The target is a putative anti-sigma factor antagonist from Magnetospira sp.

Target sequence: MDLQHSPTLRKILLGGLESGRHVVVDLGGVSLVDSSALAAFVEAYQKAQTTKKEFILGDAQAPVWRIISLARLDRVLPLYSDPKTMAERLESGLTSV

Starting minibinder sequence: PDWDGILPKFLIEAAGRIERLYRRGRFRDERELEEFERVFDRYVDRIERAIENGESDEEIERLFEEFEAVIDRLERRLERRA

Structure prediction before any mutation:
Amino acid sequence: MDLQHSPTLRKILLGGLESGRHVVVDLGGVSLVDSSALAAFVEAYQKAQTTKKEFILGDAQAPVWRIISLARLDRVLPLYSDPKTMAERLESGLTSV
Amino acid sequence: PDWDGILPKFLIEAAGRIERLYRRGRFRDERELEEFERVFDRYVDRIERAIENGESDEEIERLFEEFEAVIDRLERRLERRA
């Protein structure tokens, strides 16, 4: 699966955070992301900070990790290798993509 | 200009260009991809240092233009071969 031209992705992420939920993105099944997906992740991260919710990315495959690192977003976005463990630490109300 | 706000937006778009080339199979092998990434990283480091050191707006603009031109040249080269 790849994430390209993703106005739906943005709406899902922001909608989850605006509804008062923590958001976890499981990237394990994602082979590629484009610039629109990266922008959506940044916007969601910023929204999470202002709504005091968690926005977490996890389990990025090498191609996705490479693009995130190249954009220097690996220093900004909270990326984890085990999204299930992080999801277990968060209460009900999680939104996943 | 707000260079601290401009650089991240530029990097997201530039990384997207590399993703597109990768997805379309334009890189011949891992070595070619790594060369592209090294050029990318070198320019990002140069721009970040210029911003941190308080270099002039004209110098920082020149670095962005140089970076864009290099990315554009490498992109065109890969497109022509495939």

All structures and outcomes here come from computed predictions of the interface, not from measurements of binding.

## Design 1: L11Y

The change L11Y, in the binder's first helix, is predicted to weaken binding. Leu11 rests against the target's Ala71 and Arg72, and tyrosine keeps both partners, while binder Ala15 gains contact with target Ile67. These contacts do not explain the loss. The starting design remains the reference, the best so far.

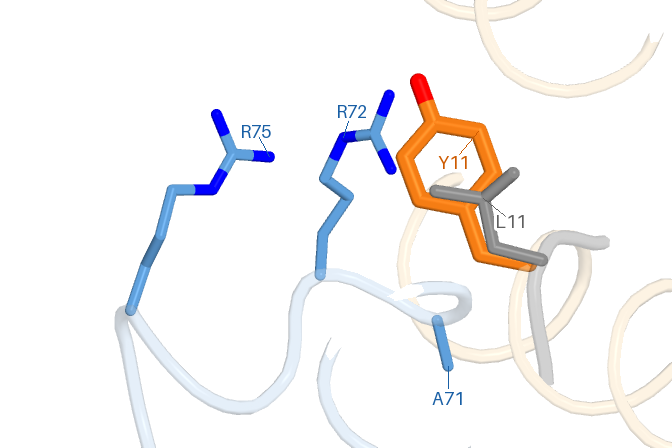
L11Y, with the old side chain in gray, the new one in orange, and target Ala71, Arg72 and Arg75 in blue. These views use one predicted model apiece and draw its polar contacts as dashes; only those that persist from model to model count as bonds in the text.

## Design 2: Y22L

With Y22L, further along the first helix, predicted affinity is higher. Tyr22 lies against target Leu32 and Pro63, whereas leucine meets target Ile67, which binder Ile18 now also reaches. The smaller aliphatic side chain may let the helix settle better against this hydrophobic residue. This design becomes the reference.

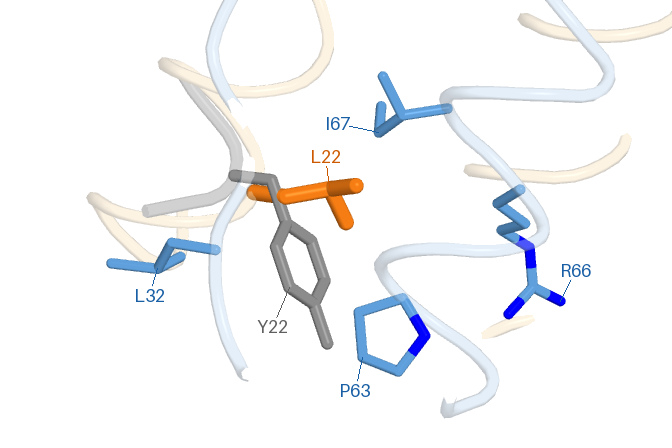
Y22L beside target Leu32, Pro63, Arg66 and Ile67.

## Design 3: I12D, E13Q, L33Q

Together, I12D, E13Q and L33Q are computed to be strongly unfavorable. In the reference, binder Ile12 sits against target Ser35 and Leu38, binder Glu13 grazes Ser35, and binder Leu33 leans on target Arg66. The variant cannot be placed reliably on the target. Burying aspartate beside Leu38 is a plausible cost, though its effect is not isolated.

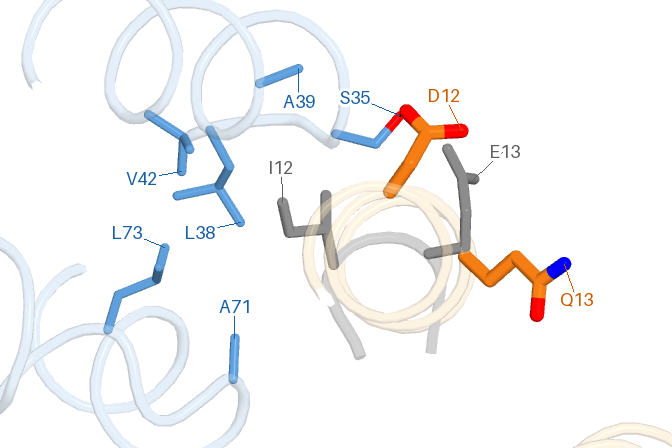
I12D and E13Q near target Ser35, Leu38 and Leu73.

## Design 4: E37Q, F40H, V44A

The second-helix changes E37Q, F40H and V44A come out far behind in the prediction. Beforehand, Glu37 forms a salt bridge with target Arg66, Glu37 and Phe40 touch target Leu70, and Val44 meets target Arg72. Afterward, no dependable bound arrangement emerges, perhaps because a charge pair and nonpolar surface are removed at once.

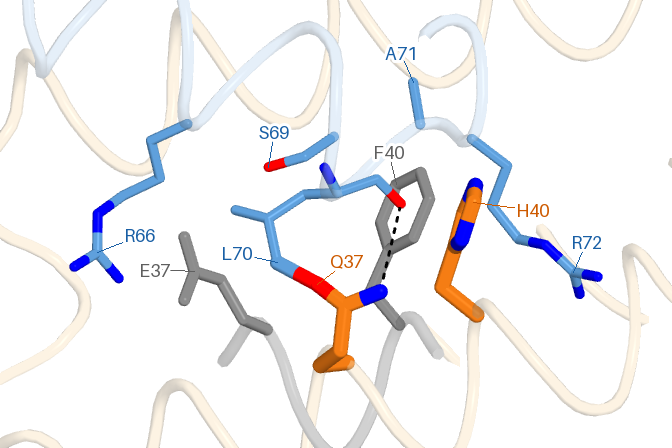
F40H and E37Q with target Arg66, Leu70 and Arg72.

## Design 5: D4P

D4P leaves predicted binding essentially unchanged. Position 4 lies at the start of the binder's first helix, where neither aspartate nor proline keeps contact with the target. The reference stays as it is.

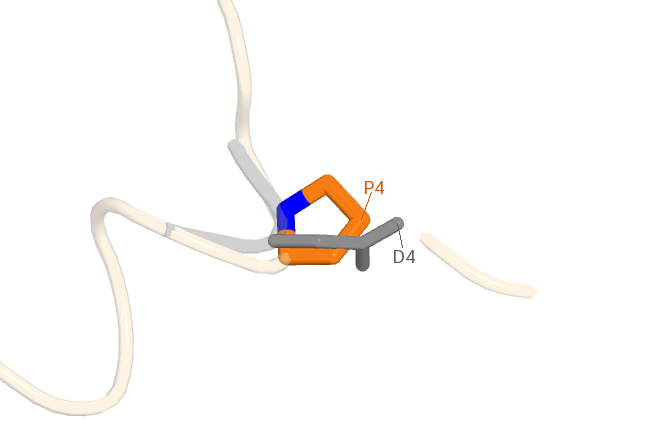
D4P, with no target residue near enough to appear.

## Design 6: L22E, R23D, D45E

Combining L22E, R23D and D45E is predicted to weaken binding greatly. In the reference, Leu22 touches target Ile67, Arg23 lies along target Gln4 and Leu32, and Asp45 pairs with target Arg72. The variant's position on the target is uncertain. Adjacent carboxylates at binder positions 22 and 23 probably suit this largely nonpolar patch poorly, although D45E may also contribute.

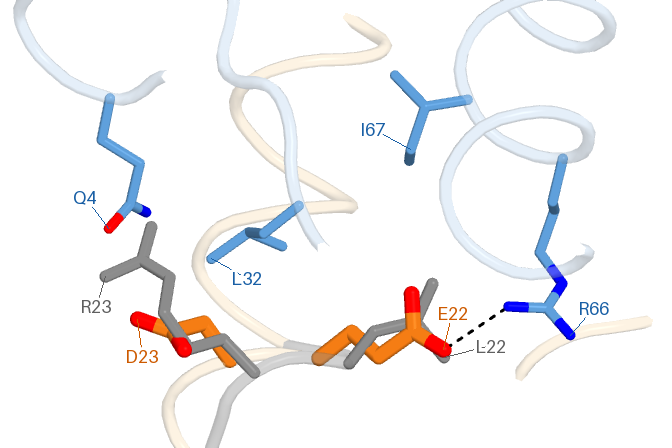
R23D and L22E near target Gln4, Leu32, Arg66 and Ile67.

## Design 7: D4P, E13R, E19A

A design carrying D4P, E13R and E19A is predicted to bind more tightly. Binder Glu19 touches target Val33 and Ile67, and alanine retains only Ile67. Neither Pro4 nor Arg13 of the binder engages the target consistently.

Removing a charge from beside hydrophobic residues could lower the cost of shedding water on binding. D4P alone made little difference, but E13R and E19A cannot be separated here. All three changes enter the reference.

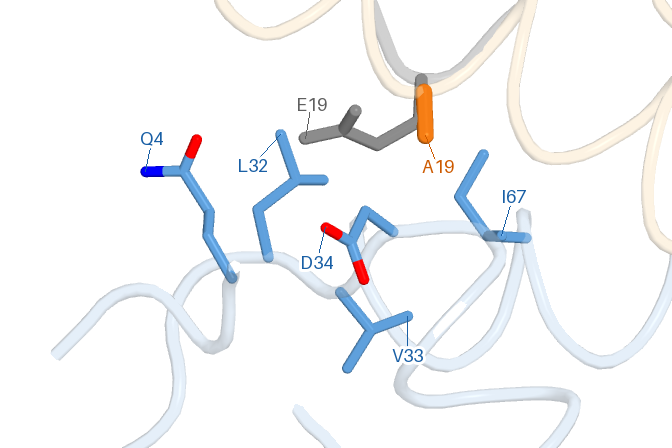
E19A facing target Leu32, Val33, Asp34 and Ile67.

## Design 8: L11Y

On the updated reference, L11Y gives a much lower predicted affinity. Leu11 still lies against target Ala71 and Arg72, but with tyrosine the model finds no convincing complex. Since this single change is unfavorable in two backgrounds, the site appears to suit leucine better than a bulky ring with a polar tip.

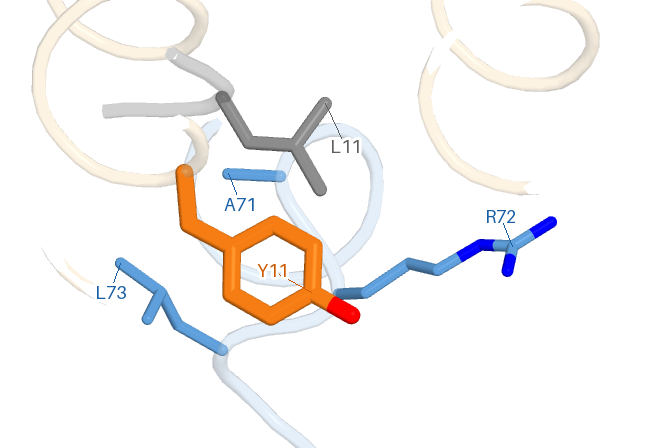
L11Y beside target Ala71, Arg72 and Leu73.

## Design 9: A15F, G16Q, E48Y

The set A15F, G16Q and E48Y is computed to be highly unfavorable. In the reference, Ala15 sits against target Ala71, Gly16 skims target Ser35, and Glu48 forms a salt bridge with target Arg75. The new contacts are too uncertain to read. Larger side chains may hold the first helix away from the target, and tyrosine cannot replace the charge of binder Glu48.

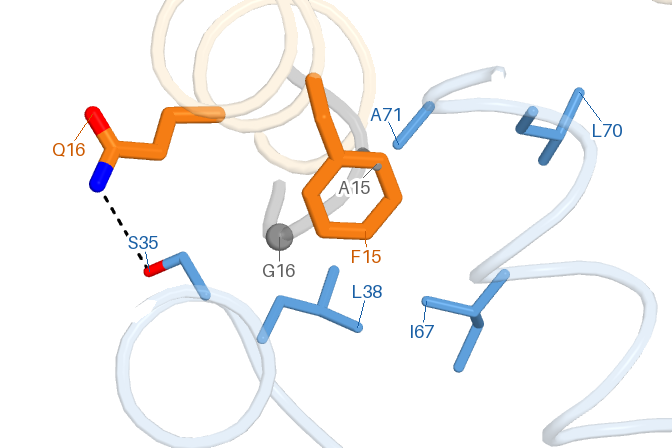
A15F and G16Q among target Ser35, Leu38, Leu70 and Ala71.

## Design 10: G5M, F40Y, I47V

With G5M, F40Y and I47V, the binder comes out ahead in the prediction. Tyr40 preserves phenylalanine's packing against target Leu70 and adds a hydrogen bond to that residue's backbone. Binder positions 5 and 47 make no lasting target contact before or after.

Elsewhere, binder Ile12 gains target Leu73 and binder Glu37 leaves Leu70. Target Arg72 loses a backbone hydrogen bond with binder Asp41 and its salt bridge with binder Asp45. The tyrosine hydroxyl is an appealing explanation for the net gain, but it is not tested alone. All three changes are carried forward.

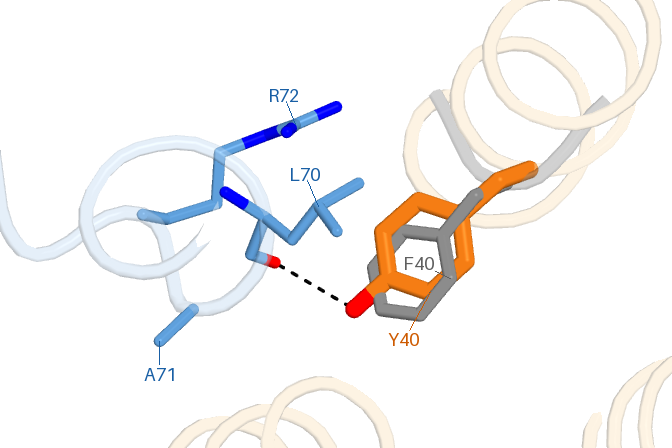
F40Y next to target Leu70, Ala71 and Arg72.

## Design 11: L11Y, A19M, V44Y

Predicted affinity is far lower with L11Y, A19M and V44Y. Tyr11 keeps leucine's partners. Ala19 touches target Leu32 and Ile67, while methionine trades Leu32 for target Asp34, Ser35 and Leu38. Tyr44 hydrogen-bonds to the backbone of target Leu70, but binder Tyr40 loses its own bond there.

Added contacts evidently need not mean a better fit. L11Y, unfavorable by itself, could account for much of the decline.

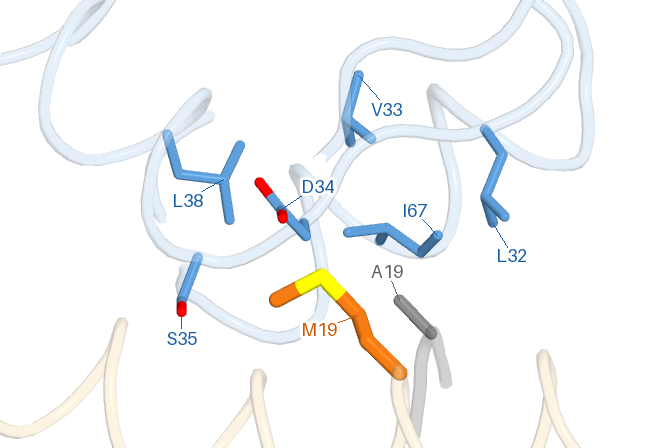
A19M among target Leu32, Asp34, Ser35, Leu38 and Ile67.

## Design 12: L11A, A15K, I18L

The first-helix changes L11A, A15K and I18L are predicted to weaken binding severely. The original side chains together cover target Leu70, Ala71 and Arg72, and the variant has no well-defined placement. Alanine at binder position 11 may leave a gap, while lysine at 15 may force a long, charged group into a tight nonpolar space.

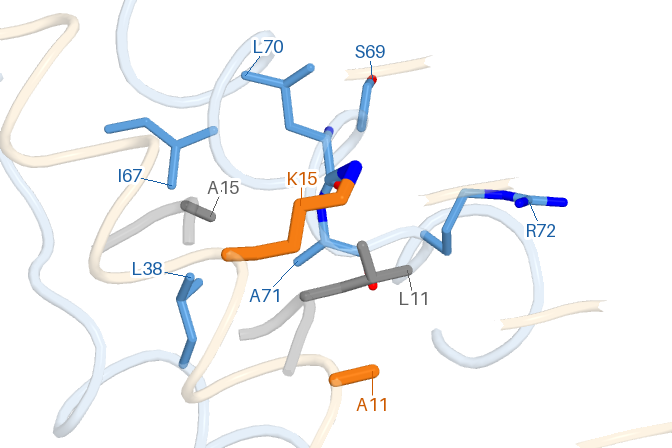
A15K and L11A near target Leu70, Ala71 and Arg72.

## Design 13: L11M, L33D, V44W

L11M, L33D and V44W put the design far behind in the prediction. Met11 leaves target Ala71, keeping Arg72 and reaching Leu73 and Val76. Asp33 gives up leucine's contact with target Arg66 without forming a steady salt bridge, and Trp44 stays on Arg72. Binder Ile12 moves from target Leu38 and Leu73 to Ala39 and Val42, suggesting that the first helix has shifted into a poorer fit.

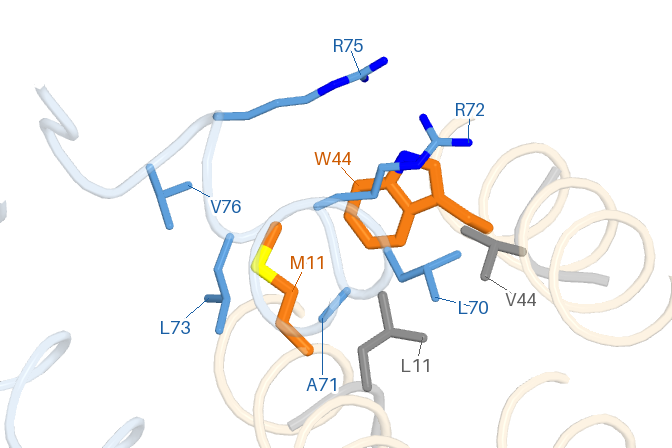
L11M and V44W with target Ala71, Arg72, Leu73 and Val76.

## Design 14: A19L, L22H, R23T

The variant with A19L, L22H and R23T is predicted to bind much more weakly. Leu19 retains target Leu32 and Ile67, while His22 exchanges light contact with those residues for a slight touch on target Arg66. Thr23 still meets Leu32 but lacks arginine's salt bridge to target Asp2 and hydrogen bond to target Gln4. Losing those polar links is a likely cost, though the other changes may share in it.

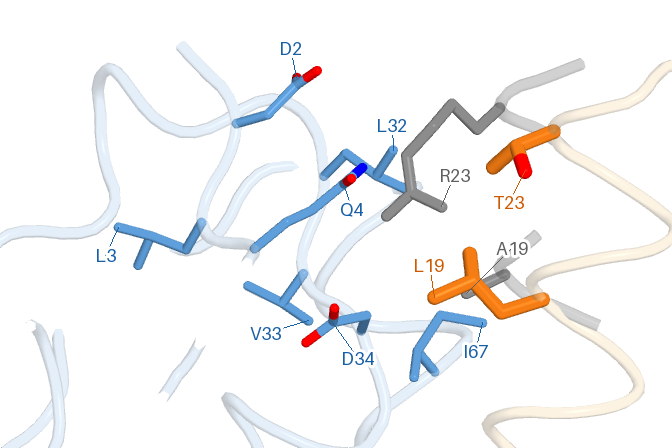
A19L and R23T near target Asp2, Gln4, Leu32 and Ile67.

## Design 15: E30W

E30W, in the second helix, is computed to be roughly neutral. Glu30 forms a salt bridge with target Arg66, whereas tryptophan lies against target Pro63 and Arg66. Binder Glu34 takes over the charge pairing, while binder Leu33 and Glu37 lose their packing against Arg66. Gains and losses seem to cancel, and the change is not kept.

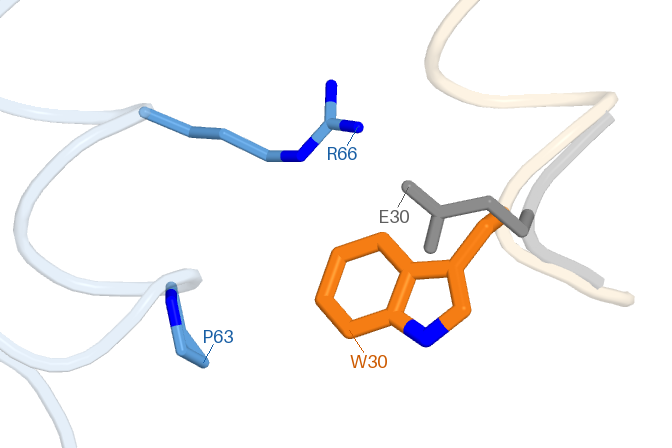
E30W beside target Pro63 and Arg66.

## Design 16: L11V, A19Y, L22M

Introducing L11V, A19Y and L22M lowers predicted affinity sharply. Val11 keeps target Ala71 and Arg72, Tyr19 adds target Pro63, and Met22 turns to target Arg66. Binder Asp41 and Asp45 regain polar links to Arg72, but binder Arg23 loses target Gln4 and binder Glu48 loses target Arg75. Bulk at position 19 may displace the binder, although no single change can be blamed.

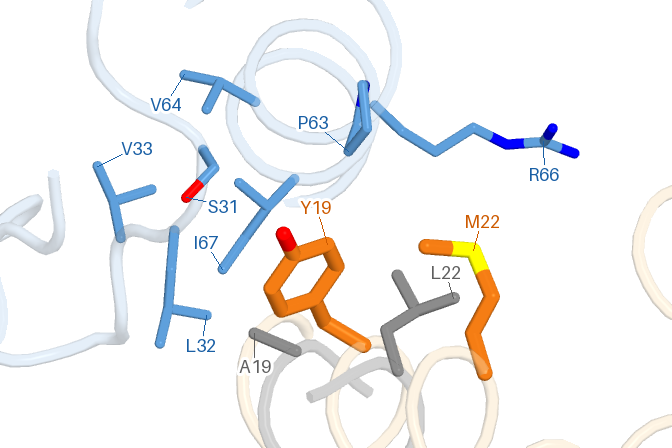
A19Y and L22M among target Leu32, Pro63, Arg66 and Ile67.

## What the target wants

Design 10 is the best overall and comes out far ahead of the start in the prediction, with a confidently modelled interface. It carries D4P, G5M, E13R, E19A, Y22L, F40Y and I47V.

Final sequence: PDWPMILPKFLIRAAGRIARLLRRGRFRDERELEEFERVYDRYVDRVERAIENGESDEEIERLFEEFEAVIDRLERRLERRA

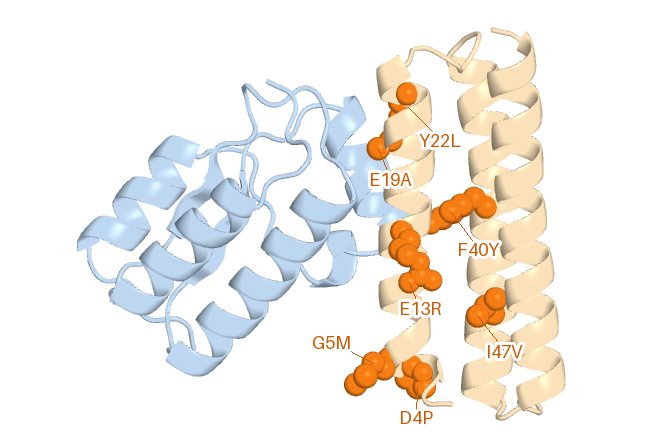
The final complex, with the target in pale blue, the binder in pale orange, and side chains that differ from the start as orange spheres.

The predictions favor a compact, nonpolar face on the binder's first helix. Leu11, Ile12 and Ile18, with the small Ala15 and Ala19, cover the target's Leu32, Leu38, Ile67, Leu70, Ala71 and Leu73. At the edge of this face, leucine is preferred to tyrosine at binder position 22, and the long, positive Arg23 reaches target Asp2 and Gln4.

On the second helix, the favored design sets acidic side chains against the target's arginines: binder Glu30 and Glu37 pair with Arg66, Asp41 with Arg72, and Glu48 with Arg75, though position 30 also accepts tryptophan. Binder Leu33 and Val44 supply nonpolar packing against Arg66 and Arg72, and binder Tyr40 both covers target Leu70 and hydrogen-bonds to its backbone.

The clearest thing to avoid is tyrosine at binder position 11. On the less direct evidence of combined changes, the predictions also disfavor large side chains at binder positions 15, 19 and 44, acidic ones at 12, 22 and 33, and the loss of arginine at 23.